Engineer: The binder covers a stretch of strands and neighboring loops on an RNA 2',3'-cyclic phosphodiesterase from unclassified Elusimicrobiota.

The target sequence is: MRLFLASGFSAAVIARVRELQTFAAPHLGGTVKWVEPDNIHLTYAFLGEVPGDRAQAAIKSAERCAGLFKQIEVRLNGLGAFPSLERPAVLWLGLAESSPGSLKTLAQNLSAALAEEGFMPDLKFEPHITIGRLKAPPAPGITGELRSKAAELAAASVITSVEVLESRLGGAGPKYKILNSTRLL

The starting design, a 66-residue helical minibinder, is: MKLSKKELVEYRKFILEVYKKYDGDLEKQAEEVRKRMTKEEVEEAKEYFGEFNDHIYQLLFYALYN

The two are predicted to dock like this:
């Protein structure tokens, strides 16, 4: 099973992500795989391929950890890219928090709890909303108009739960199944 | 997909180890990936893992195109 830990966003945030994707599509042509609305989320950790008999251990570990955290208020914070806007591979929207560092602390504690159970979660977390992934390098300078558009977008969300999800690859892309949802305090 | 689930587990472990060992040095990380994995394997790993961790995605993308 391909397992990961994530949170969803408010309808307002999802609408702003969709607005930016719609604006961006004519500028980037077919070079970007845009994230589908149902797949817009914040990923905390990816566990890779997990044996089916280990899924409950991952769920219990996430549940114990996430249940200790207060809900986290976030808002959109402009366009970014990995590795950079000059050489983008991944396009994303940044997040600002009412309590700075709360998402990173949650992600670090989730990863540590999973590692104690013998999982190998990803080692680095930078809070962001992936909006699209490039299939190939774009023409230089293409992100400037996107950056200006993204700066106009305002929306907020409250992170109210952490989900453990299974990803299955289908013909139309990944489909996610929620295996567990842990409410934050 | 050419890679078995066992091979995907081994390559994920390798990629994460490289990412940690050369933290902050994307070029060195990509060089190590290219030494171990063919372009076809990197593309398959990018499709299988990359959409769940954008840092892995950018590393594998960089390895393909730089």
């Amino acid at each position: 099973m391909r397992l990961f830990l994530a949170s969803g966003f408010s309808a307002a945030v999802i609408a702003r992500v969709r607005e930016l994707q719609t604006f961006a599509a004519p500028h980037l042509g077919g070079t970007v795989k845009w994230v589908e609305p149902d797949n817009i989320h914040l990923t905390y950790a990816f566990l890779g391929e997990v044996p089916g008999d280990r899924a409950q251990a991952a769920i219990k570990s996430a549940e114990r950890c996430a249940g200790l955290f207060k809900q986290i208020e976030v808002r959109l914070n402009g366009l970014g890219a990995f590795p950079s806007l000059e050489r983008p591979a991944v396009l994303w929207l940044g997040l600002a928090e009412s309590s700075p560092g709360s998402l990173k602390t949650l992600a670090q504690n989730l990863s540590a709890a999973l590692a104690e159970e013998g999982f190998m979660p990803d080692l680095k977390f930078e809070p962001h909303i992936t909006i699209g992934r490039l299939k190939a390098p774009p023409a230089p300078g293409i992100t400037g108009e996107l950056r200006s558009k993204a700066a106009e977008l305002a929306a907020a969300s409250v992170i109210t739960s952490v989900e453990v999800l299974e990803s299955r690859l289908g013909g139309a892309g990944p489909k996610y199944k929620i295996l567990n949802s842990t409410r934050l305090l | 997909m050419k890679l078995s689930k066992k091979e995907l587990v081994e390559y994920r472990k390798f990629i994460l180890e490289v990412y940690k060992k050369y933290d902050g040095d994307l070029e060195k990380q990509a060089e190590e990936v290219r030494k171990r994995m063919t372009k076809e394997e990197v593309e398959e790993a990018k499709e299988y893992f990359g959409e769940f961790n954008d840092h892995i995605y950018q590393l594998l993308f960089y390895a393909l195109y730089n």

Analyst: That surface mixes aromatic and aliphatic patches with charged side chains. All structures and binding effects here are computed estimates, untested by experiment.

Engineer: With the start as our working design, is Arg12Ile+Asp54Ser+Phe61Leu tolerated without loss of affinity?

Analyst: No, a large loss is predicted. Binder Arg12, on helix 1, hydrogen-bonds to the backbone of target Phe46, Leu47 and Met120 and pairs with Asp122; isoleucine makes no lasting contact. On helix 4, Ser54 keeps hydrogen bonds to target His128 and Thr130 but loses the Arg133 salt bridge, while Leu61 gives up Ala136 and Pro137. The lost polar contacts look costly, though no single change can be blamed.

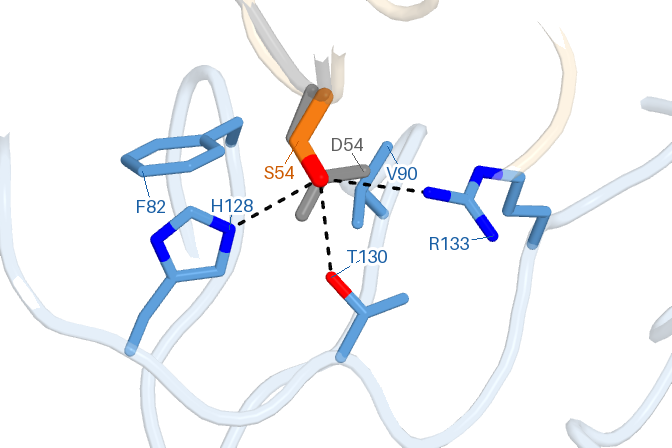
Asp54Ser near target His128, Thr130 and Arg133, with the old side chain gray, the new one orange and target residues blue. Only one of the repeated predictions is pictured each time, with dashes for its possible hydrogen bonds; the text goes by what most predictions agree on, which may be fewer bonds.

Engineer: Where does Phe61Tyr land relative to the working design?

Analyst: On par, in the prediction. The ring still lies against target Ala89, Leu134, Ala136 and Pro137. Tyrosine adds a hydrogen bond to the Ala136 backbone, perhaps merely replacing one that water would supply.

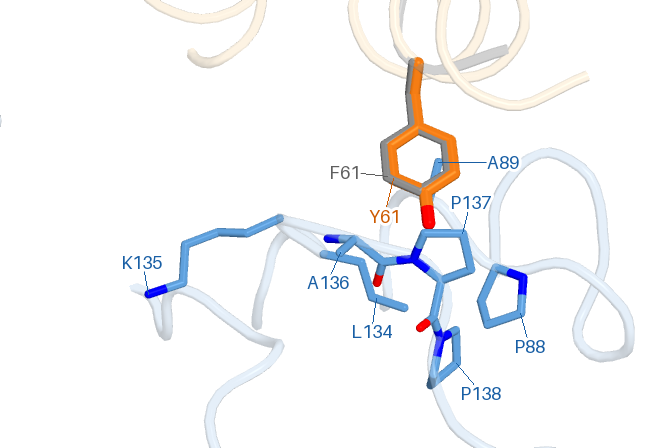
Phe61Tyr beside target Ala89, Leu134, Ala136 and Pro137.

Engineer: Does Lys20Leu hurt or help binding?

Analyst: Neither, according to the model. Both side chains touch target Leu123 from helix 1, so lysine's carbon stem probably serves as well as leucine.

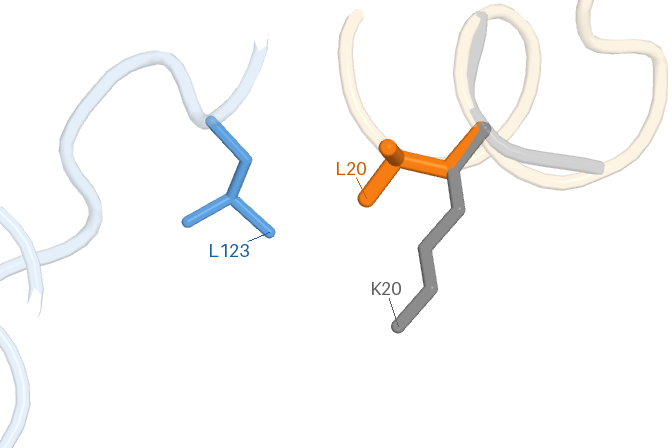
Lys20Leu beside target Leu123.

Engineer: Before I put Phe61Leu alone on the order sheet, does it hurt binding?

Analyst: No, it is predicted to be essentially neutral. Of the ring's target partners, leucine keeps only Ala89, and binder Tyr65 loses its hydrogen bond to the Lys135 backbone. That tolerance points toward Arg12Ile, Asp54Ser or the combination as the source of the earlier loss.

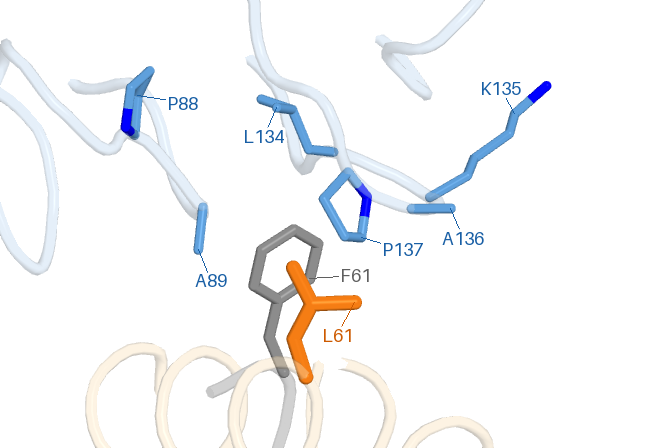
Phe61Leu near target Ala89, Leu134 and Pro137.

Engineer: For my report, what is the expected effect of Arg12Gly+Tyr57Ile+Phe61Gly?

Analyst: It is expected to diminish binding greatly. Neither glycine holds on to the target, so Arg12's network disappears. Binder Tyr57, on helix 4, lies against target Ala89, Val90 and Arg133 and hydrogen-bonds to the Leu134 backbone; isoleucine reaches only Val90. Glycine can also destabilize helices, so several causes are plausible.

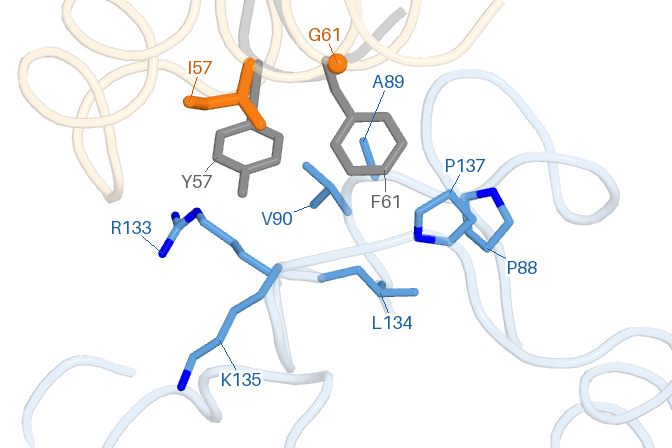
Tyr57Ile and Phe61Gly near target Ala89, Val90, Arg133 and Leu134.

Engineer: What does Asp54Glu do to binding?

Analyst: Negative, as modeled. Glutamate keeps the hydrogen bonds to target His128 and Thr130 and the Arg133 salt bridge, but sits less snugly against His128. The contacts change little, so I can only infer that the longer side chain fits this site less comfortably.

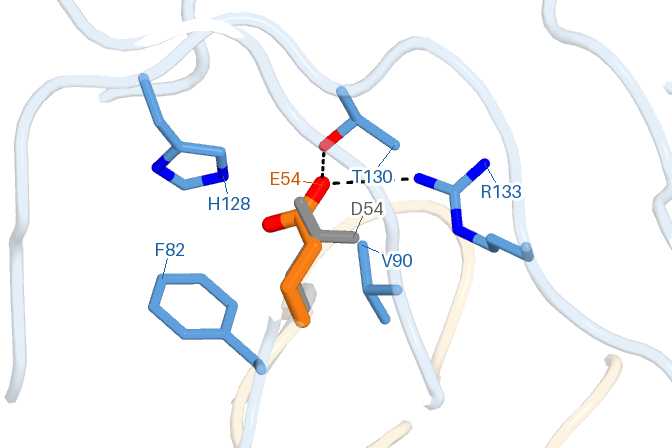
Asp54Glu among target Phe82, Val90, His128, Thr130 and Arg133.

Engineer: Is Phe61Gln tolerated?

Analyst: Yes, with predicted affinity unchanged. Glutamine still touches target Ala89 and trades the ring's other contacts for hydrogen bonds to the Leu134 and Lys135 backbone. This patch apparently accepts polar and nonpolar partners alike.

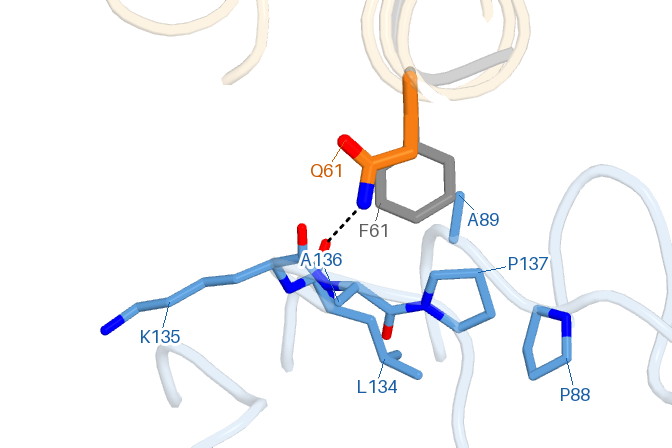
Phe61Gln beside target Ala89, Leu134 and Lys135.

Engineer: How does Lys13Glu+Asn53Val+His55Leu compare with the working design?

Analyst: It is predicted to be level. On helix 1, Glu13 only grazes target Met120, which lysine rests against. Val53, in the loop before helix 4, swaps a hydrogen bond to target Asp122 for contact with Phe46. Leu55, on helix 4, keeps target Phe82 and Lys124 but loses Glu126. These shifts may be minor or may cancel.

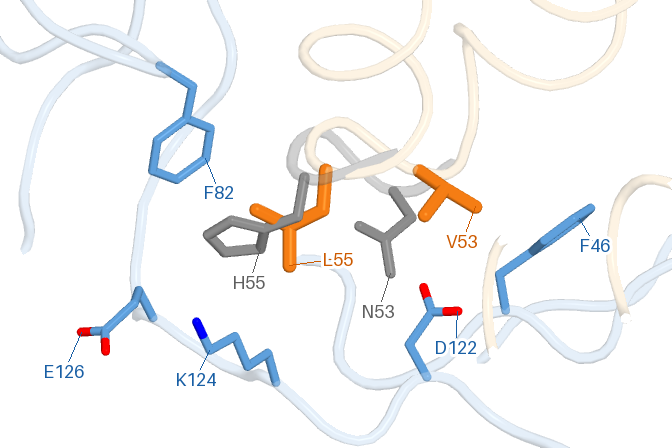
His55Leu and Asn53Val near target Phe46, Phe82, Asp122 and Lys124.

Engineer: Say whether Leu26Ala+Asn53Asp+Asn66Asp hurts or helps.

Analyst: The model says neither. Ala26, on helix 2, lets go of target Pro83. Asp53 touches target Phe46 but replaces the Asp122 hydrogen bond with a close approach of like charges. Meanwhile the binder's terminal Asp66 and its Glu27 gain salt bridges to target Arg87, which may compensate.

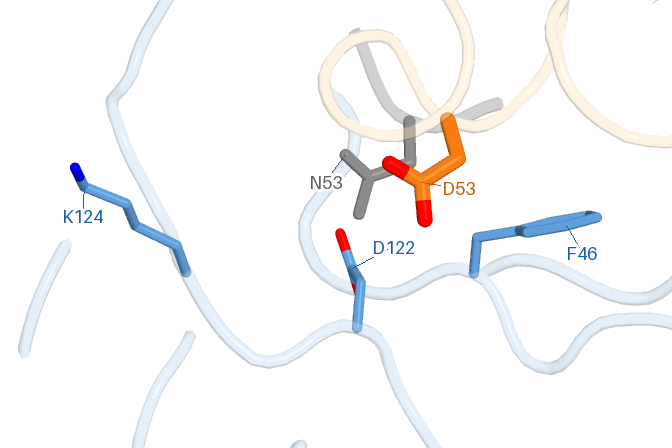
Asn53Asp near target Phe46 and Asp122.

Engineer: Would ordering Asn53Lys+Gln58Leu+Asn66Tyr cost me any binding?

Analyst: No, it should be about neutral by the prediction. Lys53 pairs with target Asp122 and hydrogen-bonds to the Lys124 backbone, but binder Arg12 loses its own Asp122 salt bridge, suggesting competition. Leu58, on helix 4, meets target Phe82 and Pro83 as glutamine does. Tyr66 settles against target Arg87 and Pro137, where asparagine only brushes Arg87.

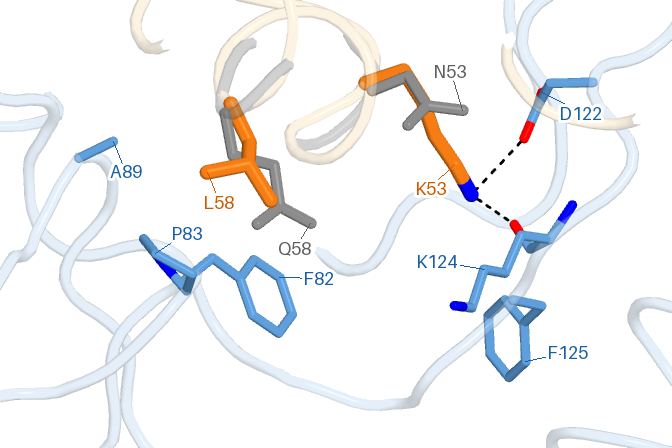
Asn53Lys and Gln58Leu near target Phe82, Pro83, Asp122 and Lys124.

Engineer: I need a short answer on Asp23Gln: what effect is expected?

Analyst: It is expected to have no effect. This binder loop position loses its salt bridge to target Lys124, leaving only a glancing contact. Such pairs often contribute little when water competes for both charges.

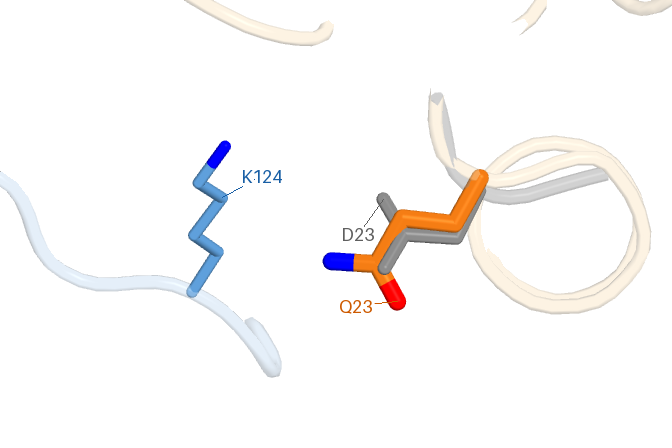
Asp23Gln beside target Lys124.

Engineer: What is the effect of Glu51Asp+His55Phe+Gln58Ala, briefly?

Analyst: Strongly negative in the prediction, and the model cannot place this binder reliably, so its contacts are unknown. In the working design, loop residue Glu51 lies against target Arg133 and Pro174, its backbone hydrogen-bonding to Arg133, while His55 and Gln58 both meet Phe82. Shortening positions 51 and 58 might remove support, but that is conjecture.

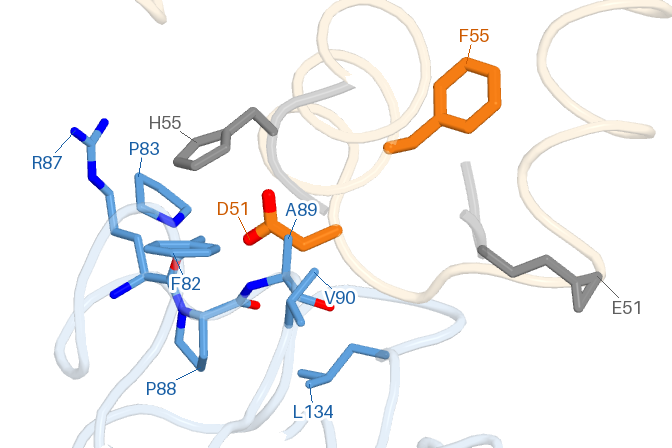
Glu51Asp and His55Phe, with the variant laid onto the earlier design's pose, shown with target Phe82, Pro83 and Val90.

Engineer: Can the binder take Lys5Tyr+Glu51Trp+Asp54Val without losing affinity?

Analyst: No, predicted affinity falls. Tyr5, on helix 1, touches target Glu49 without lysine's salt bridge. Trp51 adds contact with target Lys33 but loses the backbone hydrogen bond to Arg133. Val54 still meets target Phe82, Val90 and Thr130, yet cannot hydrogen-bond or pair with Arg133. That fits a preference for aspartate there, without isolating it.

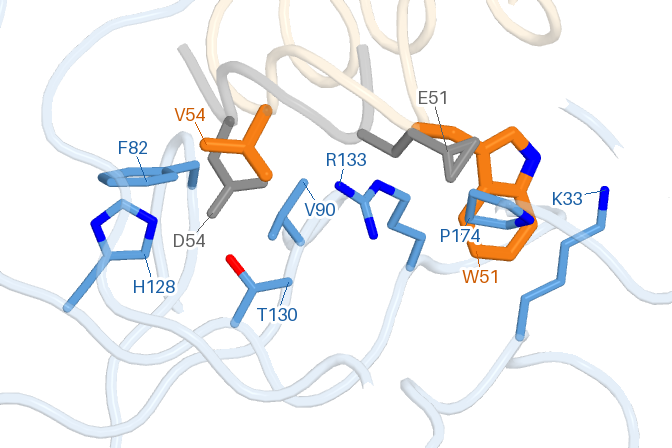
Asp54Val and Glu51Trp near target Lys33, His128, Thr130, Arg133 and Pro174.

Engineer: Where does Phe52His fall against the working design?

Analyst: Above it, in predicted binding. In the loop before helix 4, histidine keeps phenylalanine's contacts with target Phe4, Phe46, Ser167 and Tyr176 and adds a hydrogen bond to Ser167. It gives up target Arg2, and binder Tyr62 loses its hydrogen bond to Arg87. A polar ring probably suits an aromatic pocket containing a hydroxyl. Phe52His enters the working design.

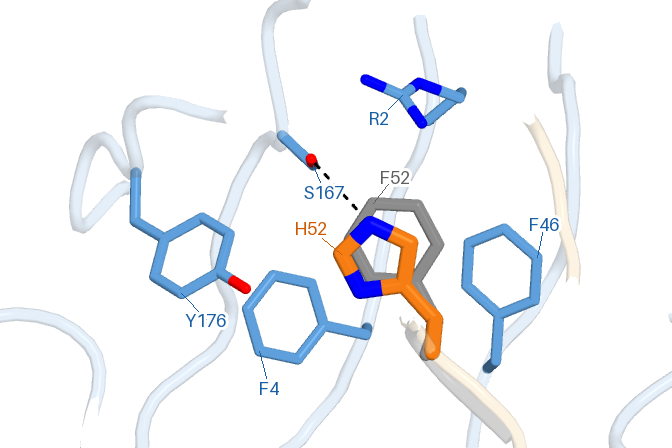
Phe52His among target Arg2, Phe4, Phe46, Ser167 and Tyr176.

Engineer: On that background, does Lys5Ile help or hurt?

Analyst: Neither is predicted. Isoleucine stays against target Glu49 without the salt bridge, so that charge pair seems dispensable. The working design keeps lysine.

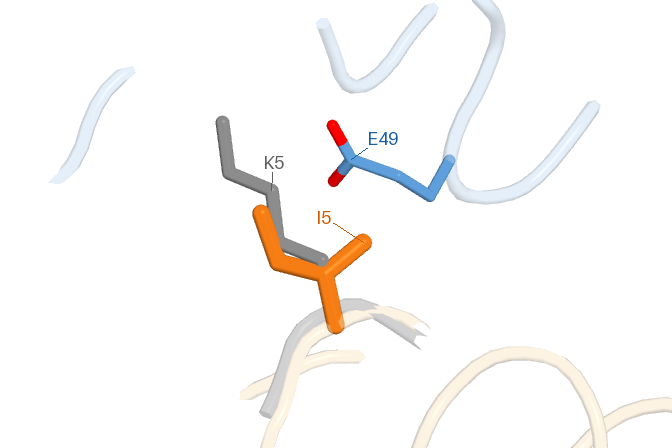
Lys5Ile beside target Glu49.

Engineer: Before I order His55Phe alone, does binding suffer?

Analyst: No, the modeled effect is essentially neutral. Phenylalanine meets target Phe82, Lys124 and Glu126 just as histidine does. It is therefore unlikely to explain by itself the loss seen alongside Glu51Asp and Gln58Ala, although the background now differs.

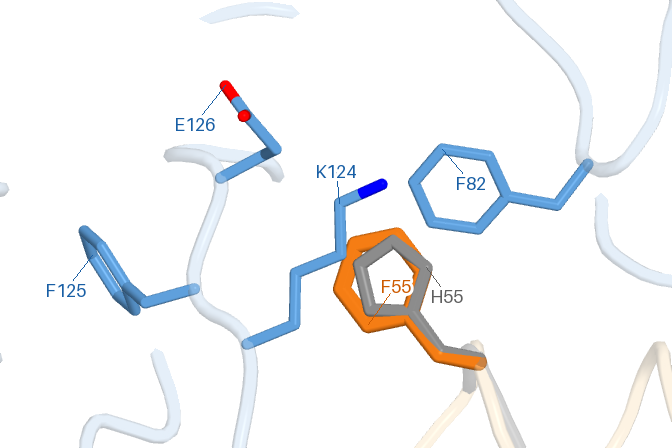
His55Phe beside target Phe82, Lys124 and Glu126.

Engineer: What should my report say about Val9Thr+Asn53Ser+His55Phe?

Analyst: It is expected to enhance binding. On helix 1, Thr9 only skims target Glu49, which valine rests against. Ser53 keeps the hydrogen bond to target Asp122 with less bulk, Phe55 keeps histidine's partners, and binder Arg12 picks up contact with Phe46. These shifts do not clearly explain the gain. Since His55Phe alone is neutral, the other changes or the combination probably matter. All three are carried forward.

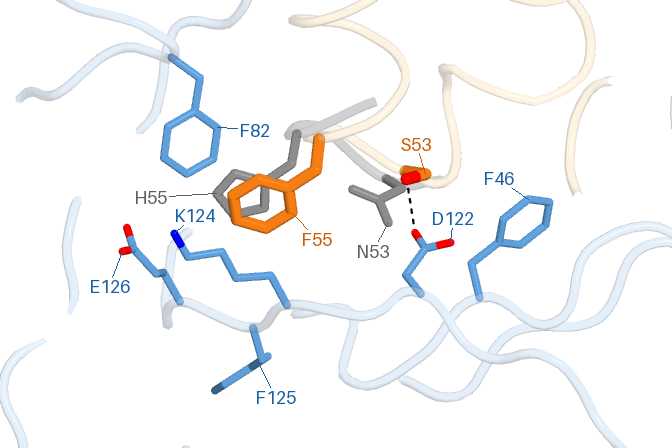
His55Phe and Asn53Ser near target Phe46, Phe82, Asp122 and Lys124.

Engineer: Which design is best overall?

Analyst: The one carrying Val9Thr+Phe52His+Asn53Ser+His55Phe. It is predicted to bind better than the start, with a confidently modeled interface.

Its sequence is: MKLSKKELTEYRKFILEVYKKYDGDLEKQAEEVRKRMTKEEVEEAKEYFGEHSDFIYQLLFYALYN

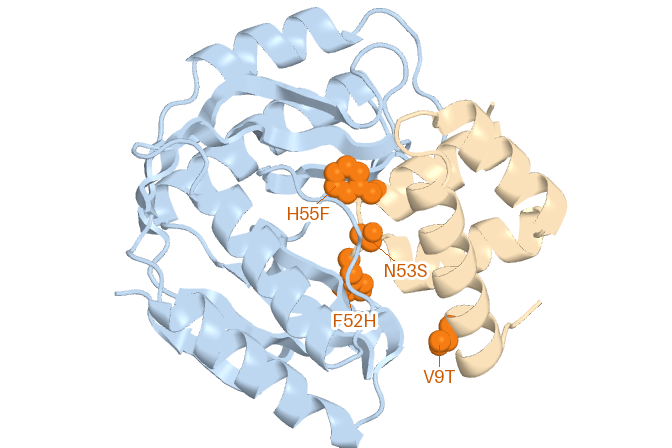
The final complex, with the target pale blue, the binder pale orange and side chains that differ from the start as orange spheres.

Engineer: What does this target want from a binder?

Analyst: The predictions favor histidine at binder position 52, hydrogen-bonding to target Ser167 among aromatic rings, and aspartate at 54, engaging target His128, Thr130 and Arg133. Those preferences rest on single changes. They also favor keeping Arg12 against the target backbone and Asp122, Tyr57 beside target Val90 and Leu134, and Glu51 by target Arg133, though that evidence comes from combined changes. Ser53 and Phe55 are favored as a set with Thr9.

Binder position 61 accepts aromatic, aliphatic or amide side chains, and the charges at 5, 20 and 23 appear optional. Extra hydrogen bonds or salt bridges do not automatically improve predicted binding. Avoid lengthening Asp54 or removing its charge, stripping away Arg12, and shortening Glu51 and Gln58 together.